Antibody Fv variants against an actinomycete ribonuclease P protein component

Target sequence: MLPKQHKFTSPTDFSRTIKRGRRAGSRTVVVHLNEPDAGATPAHQGGPRVGLIVSKAVGNAVLRHRTSRRLRHVLASLFDALPPTVDIVVRALPASGGASSADLERDLRKALRRLGALHE

Starting Fv sequence: VH: EVQLVQSGAEVKKPGASVKVSCKASGYNFLGRGIHWVRQAPGQGLEWIGGIFLMFDVTIYRRKFQGRVTMTADTSTSTVYMELSSLRSEDTAVYYCARSQRLGLDYWGQGTLVTVSS VL: DVQVTQSPSSLSASVGDRVTITCRSSQSIYRSGLSYGISWYLHKPGKAPQLLIYETSKRASGVPDRFSGSGSGTDFTLTISSLQPEDFATYYCMQTLKLTHTFGQGTKVEIK

The two are predicted to dock like this:
């Protein structure tokens, strides 16, 4: 059965990525990264899977929606450059609610570089 | 094996719309962006826009903003590009392409769209 | 808007020649190869374009060693070290800035 979701949302996928993955933090986000199956080709060659957590710690519903939208746009801009074999969870920290898209991008790129997911 | 298979050639009149399909196979459909590129006769390649299914993000070149719509059907792993208010200068071969690491690594076979009176 | 200019617009060469094509963008800042990368494509009439180089210098799968890419900032180069008969085609660079892509106008490589 092929997945019909636009993003990974399985509790197992989130838990595995957080528990077994590596992490890097910043002022606005924490990023968890895991490579769950190095042998599979179609799913891993087809691109990374990314989950996003924007909880009430970020702020009210308006701030959470805005933060989620900004993070999704930034992630889309980086997506094609990410390894096709990784699972990634991005957790928005409280400071992200007041952060600009530029701040979020800077912090995401920094965290992803430290995790080896962005190379130069 | 990754494949992008496009719908067939179209002949349209000025002012009409065209909808070109691109069926993807051989990879996780949600895992990569799909982009549309065209080439008019005697011209170079021109990027039209892209759709990033995992994030529900669609980006269009400013020139096409308001005339182009990109959508997807996940149940059939198909992306669509619709171009409206067609003009003769929209006559071109239209390609879909998959992105990976900022490159367009797999391309559809192309769809000729002819706009004539 | 990013403007991307290739040089030359066309060239004539013989099999075995070293060919160099340049790509220059109007956006001068390059801090990371991933959001601001350059890629190179080969295009023959009647065929889909073929990716040659991504991330400025990495060869795509199945692309021969004679193709190499380099550059930084606003200036990028595709080099074919020894031109082969199948390399006569039009070559395009593509610059990516954030979520947008811009192709150069193309360089036609013709047999002398």
């Amino acid at each position: 059965m092929l997945p019909k979701q636009h993003k990974f949302t399985s509790p197992t996928d989130f838990s595995r990525t957080i528990k077994r993955g590596r992490r890097a933090g910043s002022r606005t986000v924490v990023v968890h990264l895991n490579e769950p199956d190095a042998g599979a080709t179609p799913a891993h060659q087809g691109g990374p899977r990314v989950g996003l957590i924007v909880s009430k710690a970020v702020g009210n519903a308006v701030l959470r929606h805005r933060t989620s939208r900004r993070l999704r746009h930034v992630l889309a801009s980086l997506f094609d450059a990410l390894p096709p074999t990784v699972d990634i969870v991005v957790r928005a920290l409280p400071a992200s609610g007041g952060a600009s898209s530029a701040d979020l991008e800077r912090d995401l790129r920094k965290a992803l570089r430290r995790l080896g997911a962005l190379h130069e | 094996e990754v494949q992008l298979v496009q719908s067939g050639a179209e002949v349209k009149k000025p002012g009409a719309s065209v909808k070109v399909s691109c069926k993807a196979s051989g990879y996780n459909f949600l895992g990569r962006g799909i982009h549309w590129v065209r080439q008019a006769p005697g011209q170079g390649l021109e990027w039209i826009g892209g759709i990033f299914l995992m994030f529900d993000v669609t980006i269009y070149r400013r020139k096409f903003q308001g005339r182009v719509t990109m959508t997807a059907d996940t149940s059939t792993s198909t992306v669509y590009m619709e171009l409206s208010s067609l003009r003769s200068e929209d006559t071109a071969v239209y390609y879909c392409a998959r992105s990976q690491r900022l490159g367009l690594d797999y391309w559809g076979q192309g769809t000729l769209v002819t706009v004539s009176s | 808007d990013v403007q991307v200019t290739q040089s030359p617009s066309s060239l004539s060469a013989s099999v075995g020649d070293r060919v160099t094509i340049t790509c220059r963008s109007s956006q001068s800042i390059y801090r990371s190869g991933l959001s601001y990368g350059i890629s190179w494509y080969l295009h023959k009439p009647g065929k889909a374009p073929q990716l040659l180089i991504y991330e400025t210098s990495k060869r795509a799968s199945g692309v021969p060693d004679r193709f190499s890419g380099s550059g930084s900032g606003t200036d990028f180069t595709l080099t074919i070290s020894s031109l082969q008969p199948e390399d006569f085609a039009t070559y395009y660079c593509m610059q990516t800035l954030k979520l947008t892509h811009t192709f150069g106008q193309g360089t036609k490589v013709e047999i002398k």

Binder residues are labelled heavy or light, and all others belong to the target, the ribonuclease P protein. Numbering runs sequentially along each chain and follows no antibody scheme. Every structure and every effect on binding described here was computed, not measured in an experiment.

The site centred on a target helix carrying Arg72, Leu75, Ala76, Phe79 and Asp80, beside a strand bearing Arg49 and Val50. In the starting Fv, heavy Phe52, Met54, Phe55 and Val57 of CDR-H2 lay against this surface. CDR-H3 formed hydrogen bonds with Asp80 and Ala81, while light Lys98 made a salt bridge with Glu105. Each candidate was built from, and compared with, the best design up to that point, called the parent sequence.

Candidate 1. Heavy Leu53Ala, in CDR-H2, was predicted to bind far better. The leucine had no steady contact with the target, and the alanine only grazed Lys7. Elsewhere, heavy Leu102 gained a backbone hydrogen bond to Asp80, and light Leu99 lost contact with His73. Removing unused bulk may have let the neighbouring loops settle more favourably. This became the parent sequence.

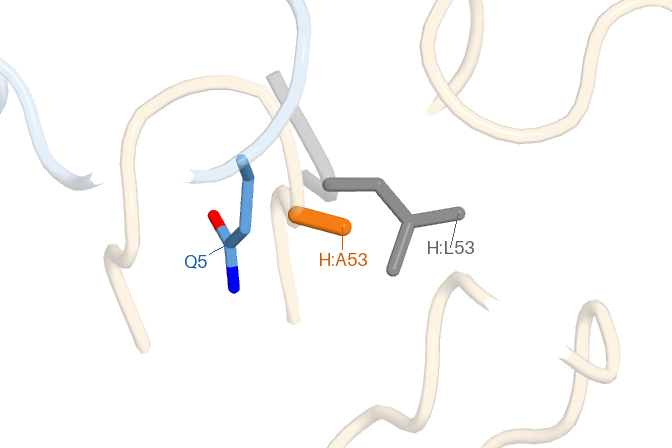
Heavy Leu53Ala is shown near Gln5, with the old side chain gray, the new one orange and the target blue. These views use one predicted model apiece and draw its polar contacts as dashes; only those that persist from model to model count as bonds in the text.

Candidate 2. Heavy Phe52Tyr, also in CDR-H2, came out ahead in the prediction. Phenylalanine had rested on Ala76, whereas tyrosine reached both Ala76 and Phe79. The edit preserved the aromatic ring while adding a hydroxyl, and broader coverage of the helix's nonpolar face probably explained the gain. It was carried forward.

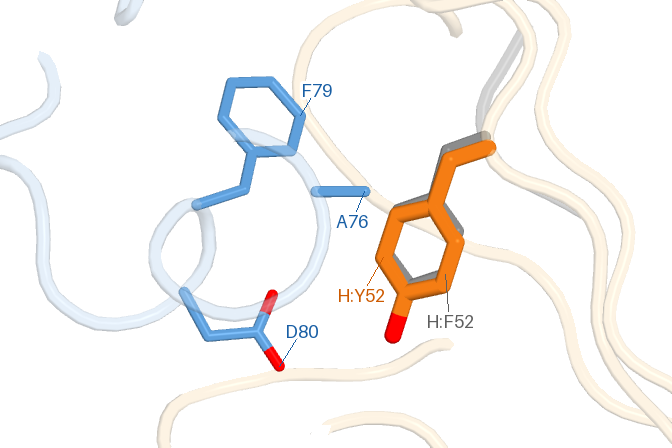
Heavy Phe52Tyr is shown with target Ala76, Phe79 and Asp80.

Candidate 3. Heavy Met54Leu was predicted to be strongly deleterious. The CDR-H2 methionine had lain across Arg49, Val50 and Phe79, but leucine gave up Arg49. The Fv shifted, and heavy Leu30 lost its contact with Lys7. Although both side chains are hydrophobic, the shorter, branched leucine probably could not follow this surface as flexible methionine did. The methionine stayed.

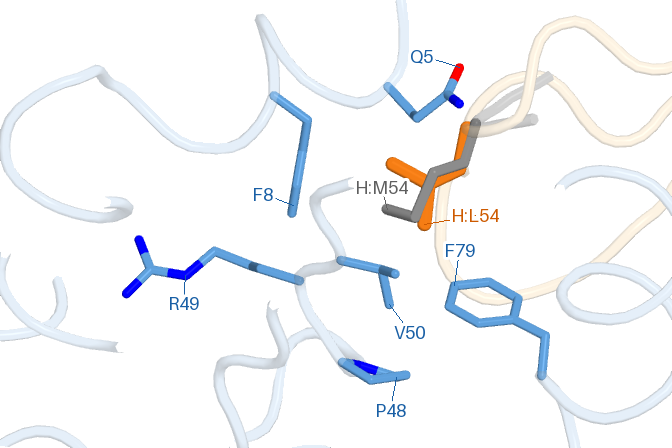
Heavy Met54Leu appears among target residues including Arg49, Val50 and Phe79.

Candidate 4. Light Gly33Asp, in CDR-L1, was predicted to be neutral. Glycine had brushed Arg109 and Glu120, and aspartate found no lasting partner. The new charge formed no salt bridge at this edge of the site, but there had been little contact to lose. The parent sequence was unchanged.

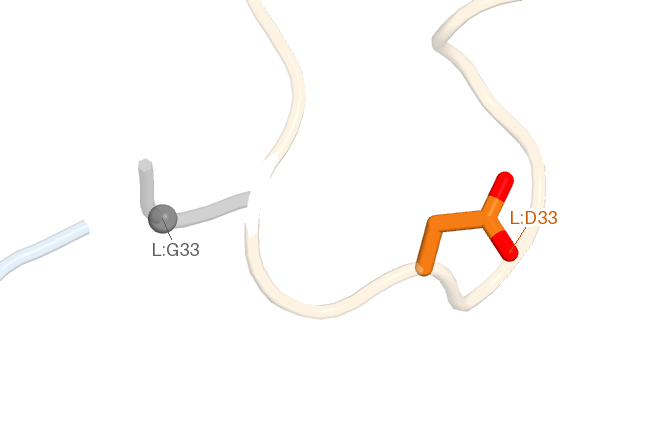
Light Gly33Asp is shown with the old binder laid onto the new pose and no target residue close enough to draw.

Candidate 5. Heavy Gln100Ala, in CDR-H3, came out level in the prediction. Both residues made only glancing contact with Asp80, suggesting that the glutamine side chain contributed little. Light Leu34 picked up a contact with Arg109 without evident benefit, and the edit was not kept.

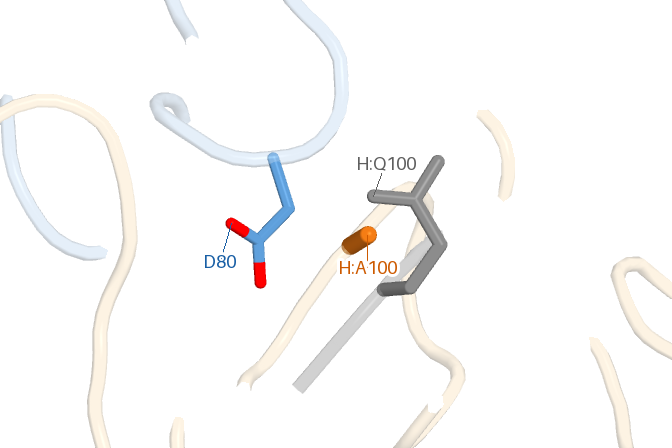
Heavy Gln100Ala is drawn beside target Asp80.

Candidate 6. With heavy Gly31Trp in CDR-H1, the Fv was expected to be a weaker binder. Glycine had only skimmed Pro48 and Phe79, while tryptophan spread over His44, Gly46, Gly47 and Arg49. The added contact did not explain the loss, though fitting a large ring in place of a flexible glycine may have strained the loop. Glycine was retained.

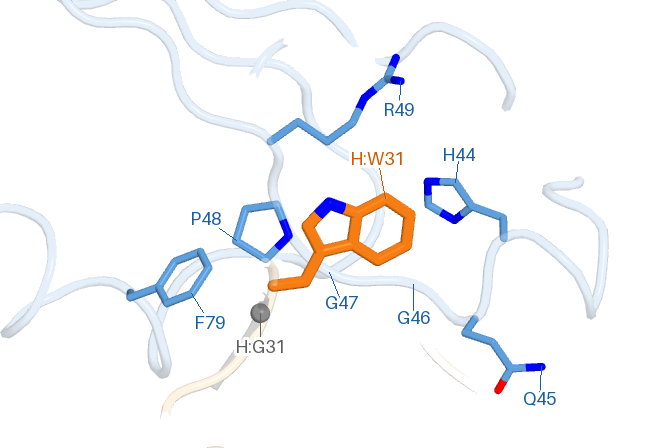
Heavy Gly31Trp is shown with the target stretch from His44 to Arg49, and with Phe79.

Candidate 7. Heavy Phe55Gly made the Fv far less likely to bind, by the model. This CDR-H2 ring had nestled among Val50, Arg72, Leu75, Ala76 and Phe79, bridging strand and helix. Without it, the Fv could not be placed on the target with confidence, consistent with the loss of a hydrophobic anchor. The edit was dropped.

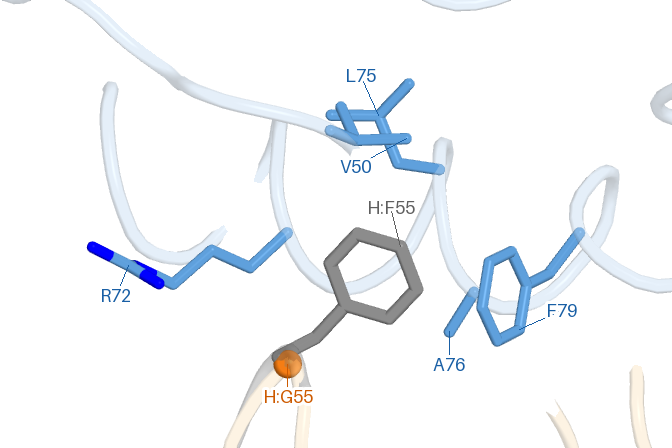
Heavy Phe55Gly is laid onto the earlier pose, among target Val50, Arg72, Leu75, Ala76 and Phe79.

Candidate 8. Light Ser32Asp, in CDR-L1, left predicted binding about the same. Serine's faint contacts with Arg109 and Glu120 gave way to a backbone hydrogen bond between the aspartate and Arg113. Despite the nearby arginines, no salt bridge appeared. The parent sequence stood.

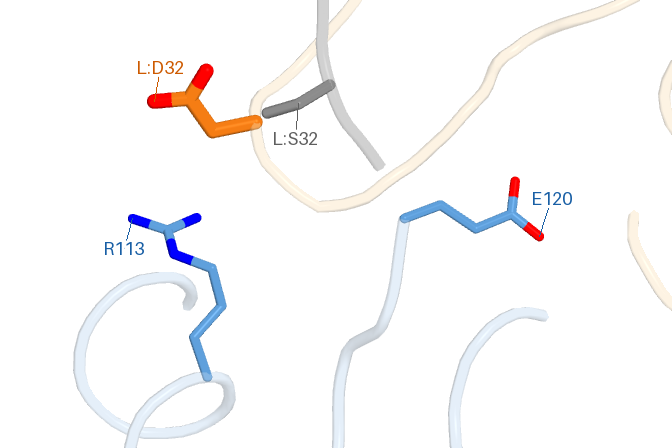
Light Ser32Asp is shown with target Arg113 and Glu120.

Candidate 9. Heavy Arg32Ser, in CDR-H1, came out neither ahead nor behind in the prediction. Arginine had lightly touched Gly47, Pro48 and Phe79, whereas serine hydrogen-bonded to the backbone of Gly46. The pose shifted, heavy Tyr52 gained packing and a hydrogen bond with Asp80, and heavy Arg101 bonded to Asp80 backbone to backbone. These additions brought no net gain, and the edit was set aside.

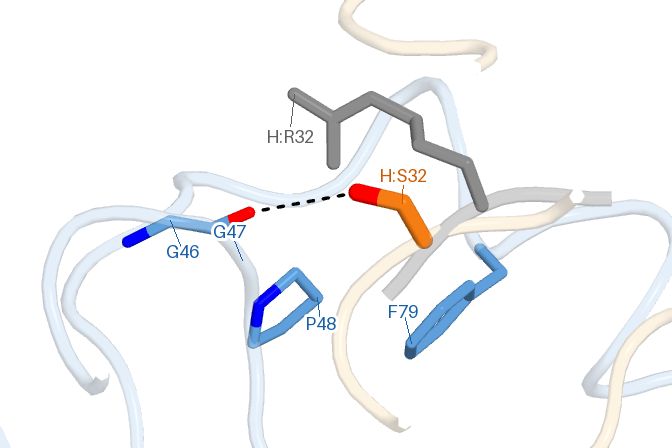
Heavy Arg32Ser appears with target Gly46, Gly47, Pro48 and Phe79.

Candidate 10. Heavy Phe29Ile in CDR-H1 and heavy Gln100Thr in CDR-H3 were together predicted to be beneficial. Heavy position 29 had no steady target contact before or after, and heavy position 100 still only grazed Asp80. As the Fv shifted, heavy Tyr52 and the heavy Arg101 backbone gained hydrogen bonds to Asp80, while heavy Leu30 left Lys7 and heavy Met54 left Val50. The same hydrogen bonds had appeared in candidate 9 without benefit, so they were an incomplete explanation. Neither edit could be credited alone, and both entered the parent sequence.

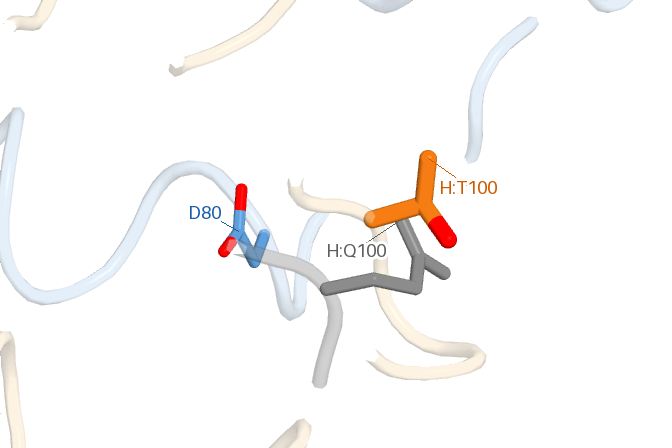
Heavy Gln100Thr is drawn beside target Asp80.

Candidate 11. With light Ser32Arg, the Fv was about as likely to bind as before, by the model. Serine had brushed Arg109, and arginine held no steady contact, although heavy Met54 gained packing against Phe8 and Val50. This CDR-L1 position had now tolerated either charge, probably because it was peripheral. Serine stayed.

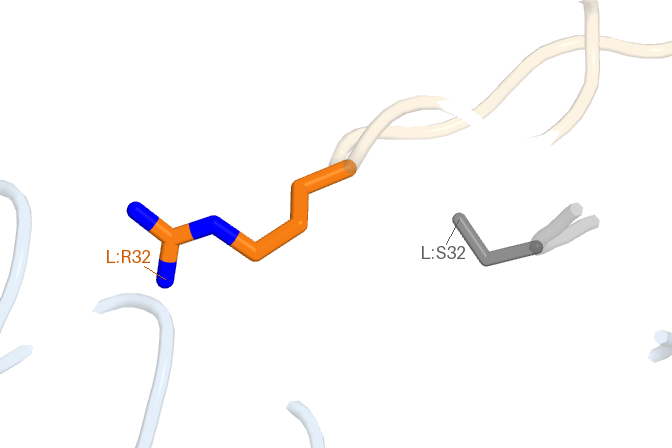
Light Ser32Arg is shown with the old binder overlaid on the new pose and no target residue within drawing range.

Candidate 12. Heavy Phe55Val was predicted to bind worse. Valine still met Val50, Arg72 and Ala76, but lost Leu75, Phe79 and the backbone hydrogen bond to Arg72. Heavy Leu30 regained Lys7, which did not compensate. A small hydrophobic side chain seemed to fill only part of the space the ring had occupied, and the parent sequence kept phenylalanine.

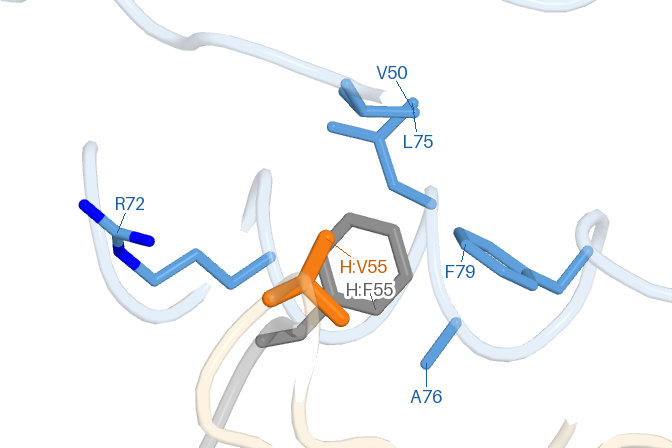
Heavy Phe55Val is shown among target Val50, Arg72, Leu75, Ala76 and Phe79.

Candidate 13. Light Arg31Tyr, in CDR-L1, was predicted to be neutral. Neither side chain engaged the target steadily. Elsewhere, heavy Asp56 gained a backbone hydrogen bond to Arg72 while heavy Arg101 lost its backbone bond to Asp80, possibly an even trade. The edit was not carried forward.

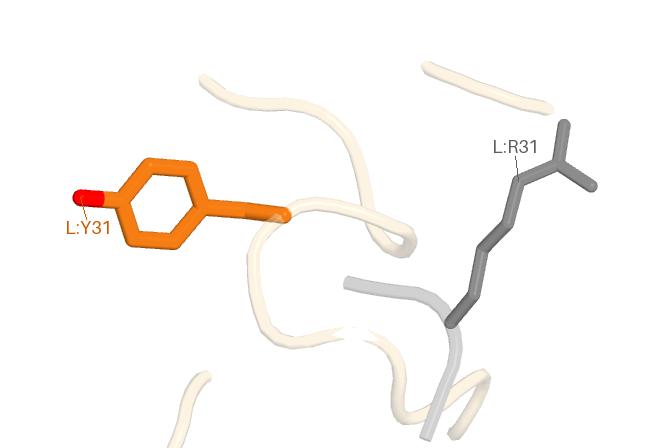
Light Arg31Tyr appears with the old binder laid onto the new pose and no target residue near enough to show.

Candidate 14. Heavy Phe55Tyr combined with heavy Thr100Val came out far behind in the prediction. Phenylalanine had sat between strand and helix, and threonine had just reached Asp80, but the variant had no reliable placement. Burying a hydroxyl among Val50, Leu75 and Phe79 was a plausible cause, although the accompanying CDR-H3 edit could not be ruled out. Both edits were dropped.

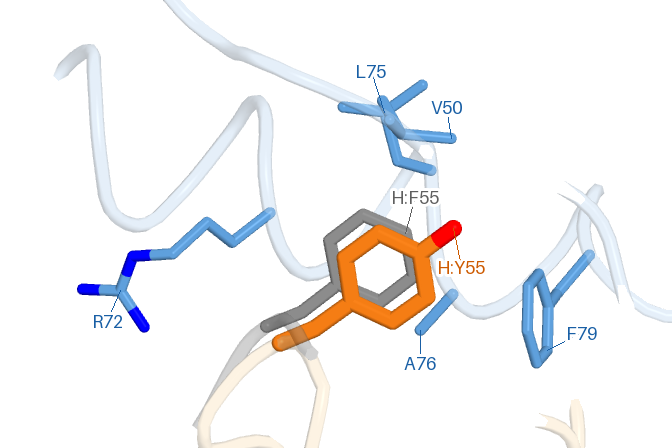
Heavy Phe55Tyr is drawn with target Val50, Arg72, Leu75, Ala76 and Phe79.

Candidate 15. Heavy Arg101Ser, in CDR-H3, was expected to bind about as well as the parent sequence. Arginine's backbone had hydrogen-bonded to the backbone of Asp80, whereas serine only skimmed that residue. Neither this bond nor the long charged side chain appeared essential. The parent sequence was unchanged.

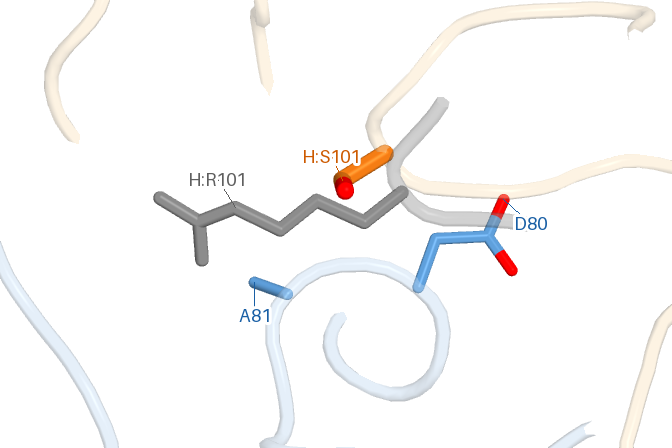
Heavy Arg101Ser is shown with target Asp80 and Ala81.

Candidate 16. Light Thr96Arg, in CDR-L3, was expected to give a stronger binder. Threonine had made no lasting contact, but arginine formed a salt bridge with Asp80, its length and positive charge apparently suiting that carboxylate. In addition, heavy Arg32 settled against Gly46, heavy Asp56 gained a backbone hydrogen bond to Arg72, and light Tyr36 bonded to the backbone of Ala81. The edit was kept.

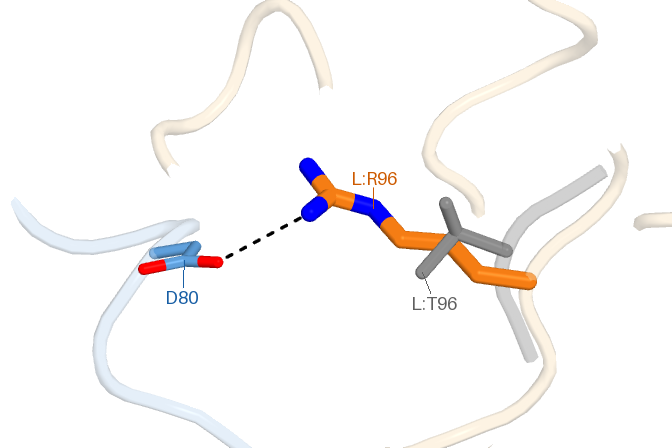
Light Thr96Arg is drawn beside target Asp80.

Candidate 16 was the best design overall and was predicted to bind far better than the starting Fv, with a confidently modelled interface. It carried heavy Phe29Ile, Phe52Tyr, Leu53Ala and Gln100Thr, together with light Thr96Arg.

Final Fv sequence: VH: EVQLVQSGAEVKKPGASVKVSCKASGYNILGRGIHWVRQAPGQGLEWIGGIYAMFDVTIYRRKFQGRVTMTADTSTSTVYMELSSLRSEDTAVYYCARSTRLGLDYWGQGTLVTVSS VL: DVQVTQSPSSLSASVGDRVTITCRSSQSIYRSGLSYGISWYLHKPGKAPQLLIYETSKRASGVPDRFSGSGSGTDFTLTISSLQPEDFATYYCMQRLKLTHTFGQGTKVEIK

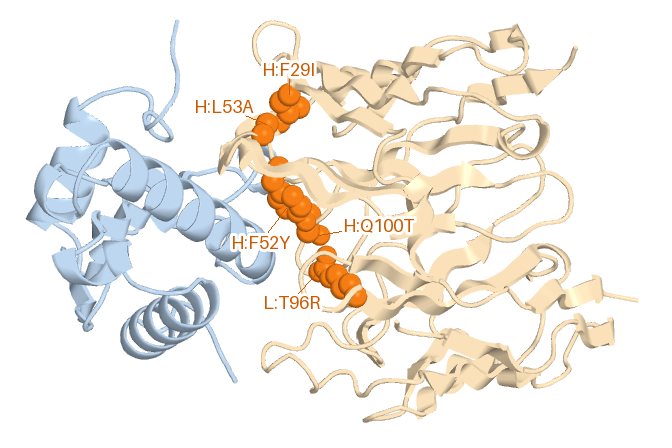
The whole final complex is shown with the target pale blue, the binder pale orange and side chains that differ from the start as orange spheres.

Against this target, the predictions favoured a closely fitted hydrophobic CDR-H2 over Val50, Leu75, Ala76 and Phe79. That meant phenylalanine at heavy 55, flexible methionine at heavy 54 and tyrosine at heavy 52, with a small alanine at heavy 53. Beside this patch, they favoured polar partners for Asp80, notably arginine at light 96, accompanied by hydrogen bonds from heavy Tyr52 and heavy Ser99. Light Lys98 paired with Glu105 in both the starting and final designs, although its contribution was never tested.

The predictions argued against shrinking heavy 55, putting leucine at heavy 54 or placing bulky tryptophan at heavy 31. Tyrosine at heavy 55 was also suspect, though it was tried only alongside another edit. Edits at light 31 to 33, on the rim of the site, made little predicted difference, and extra contacts alone were an unreliable guide to a better design.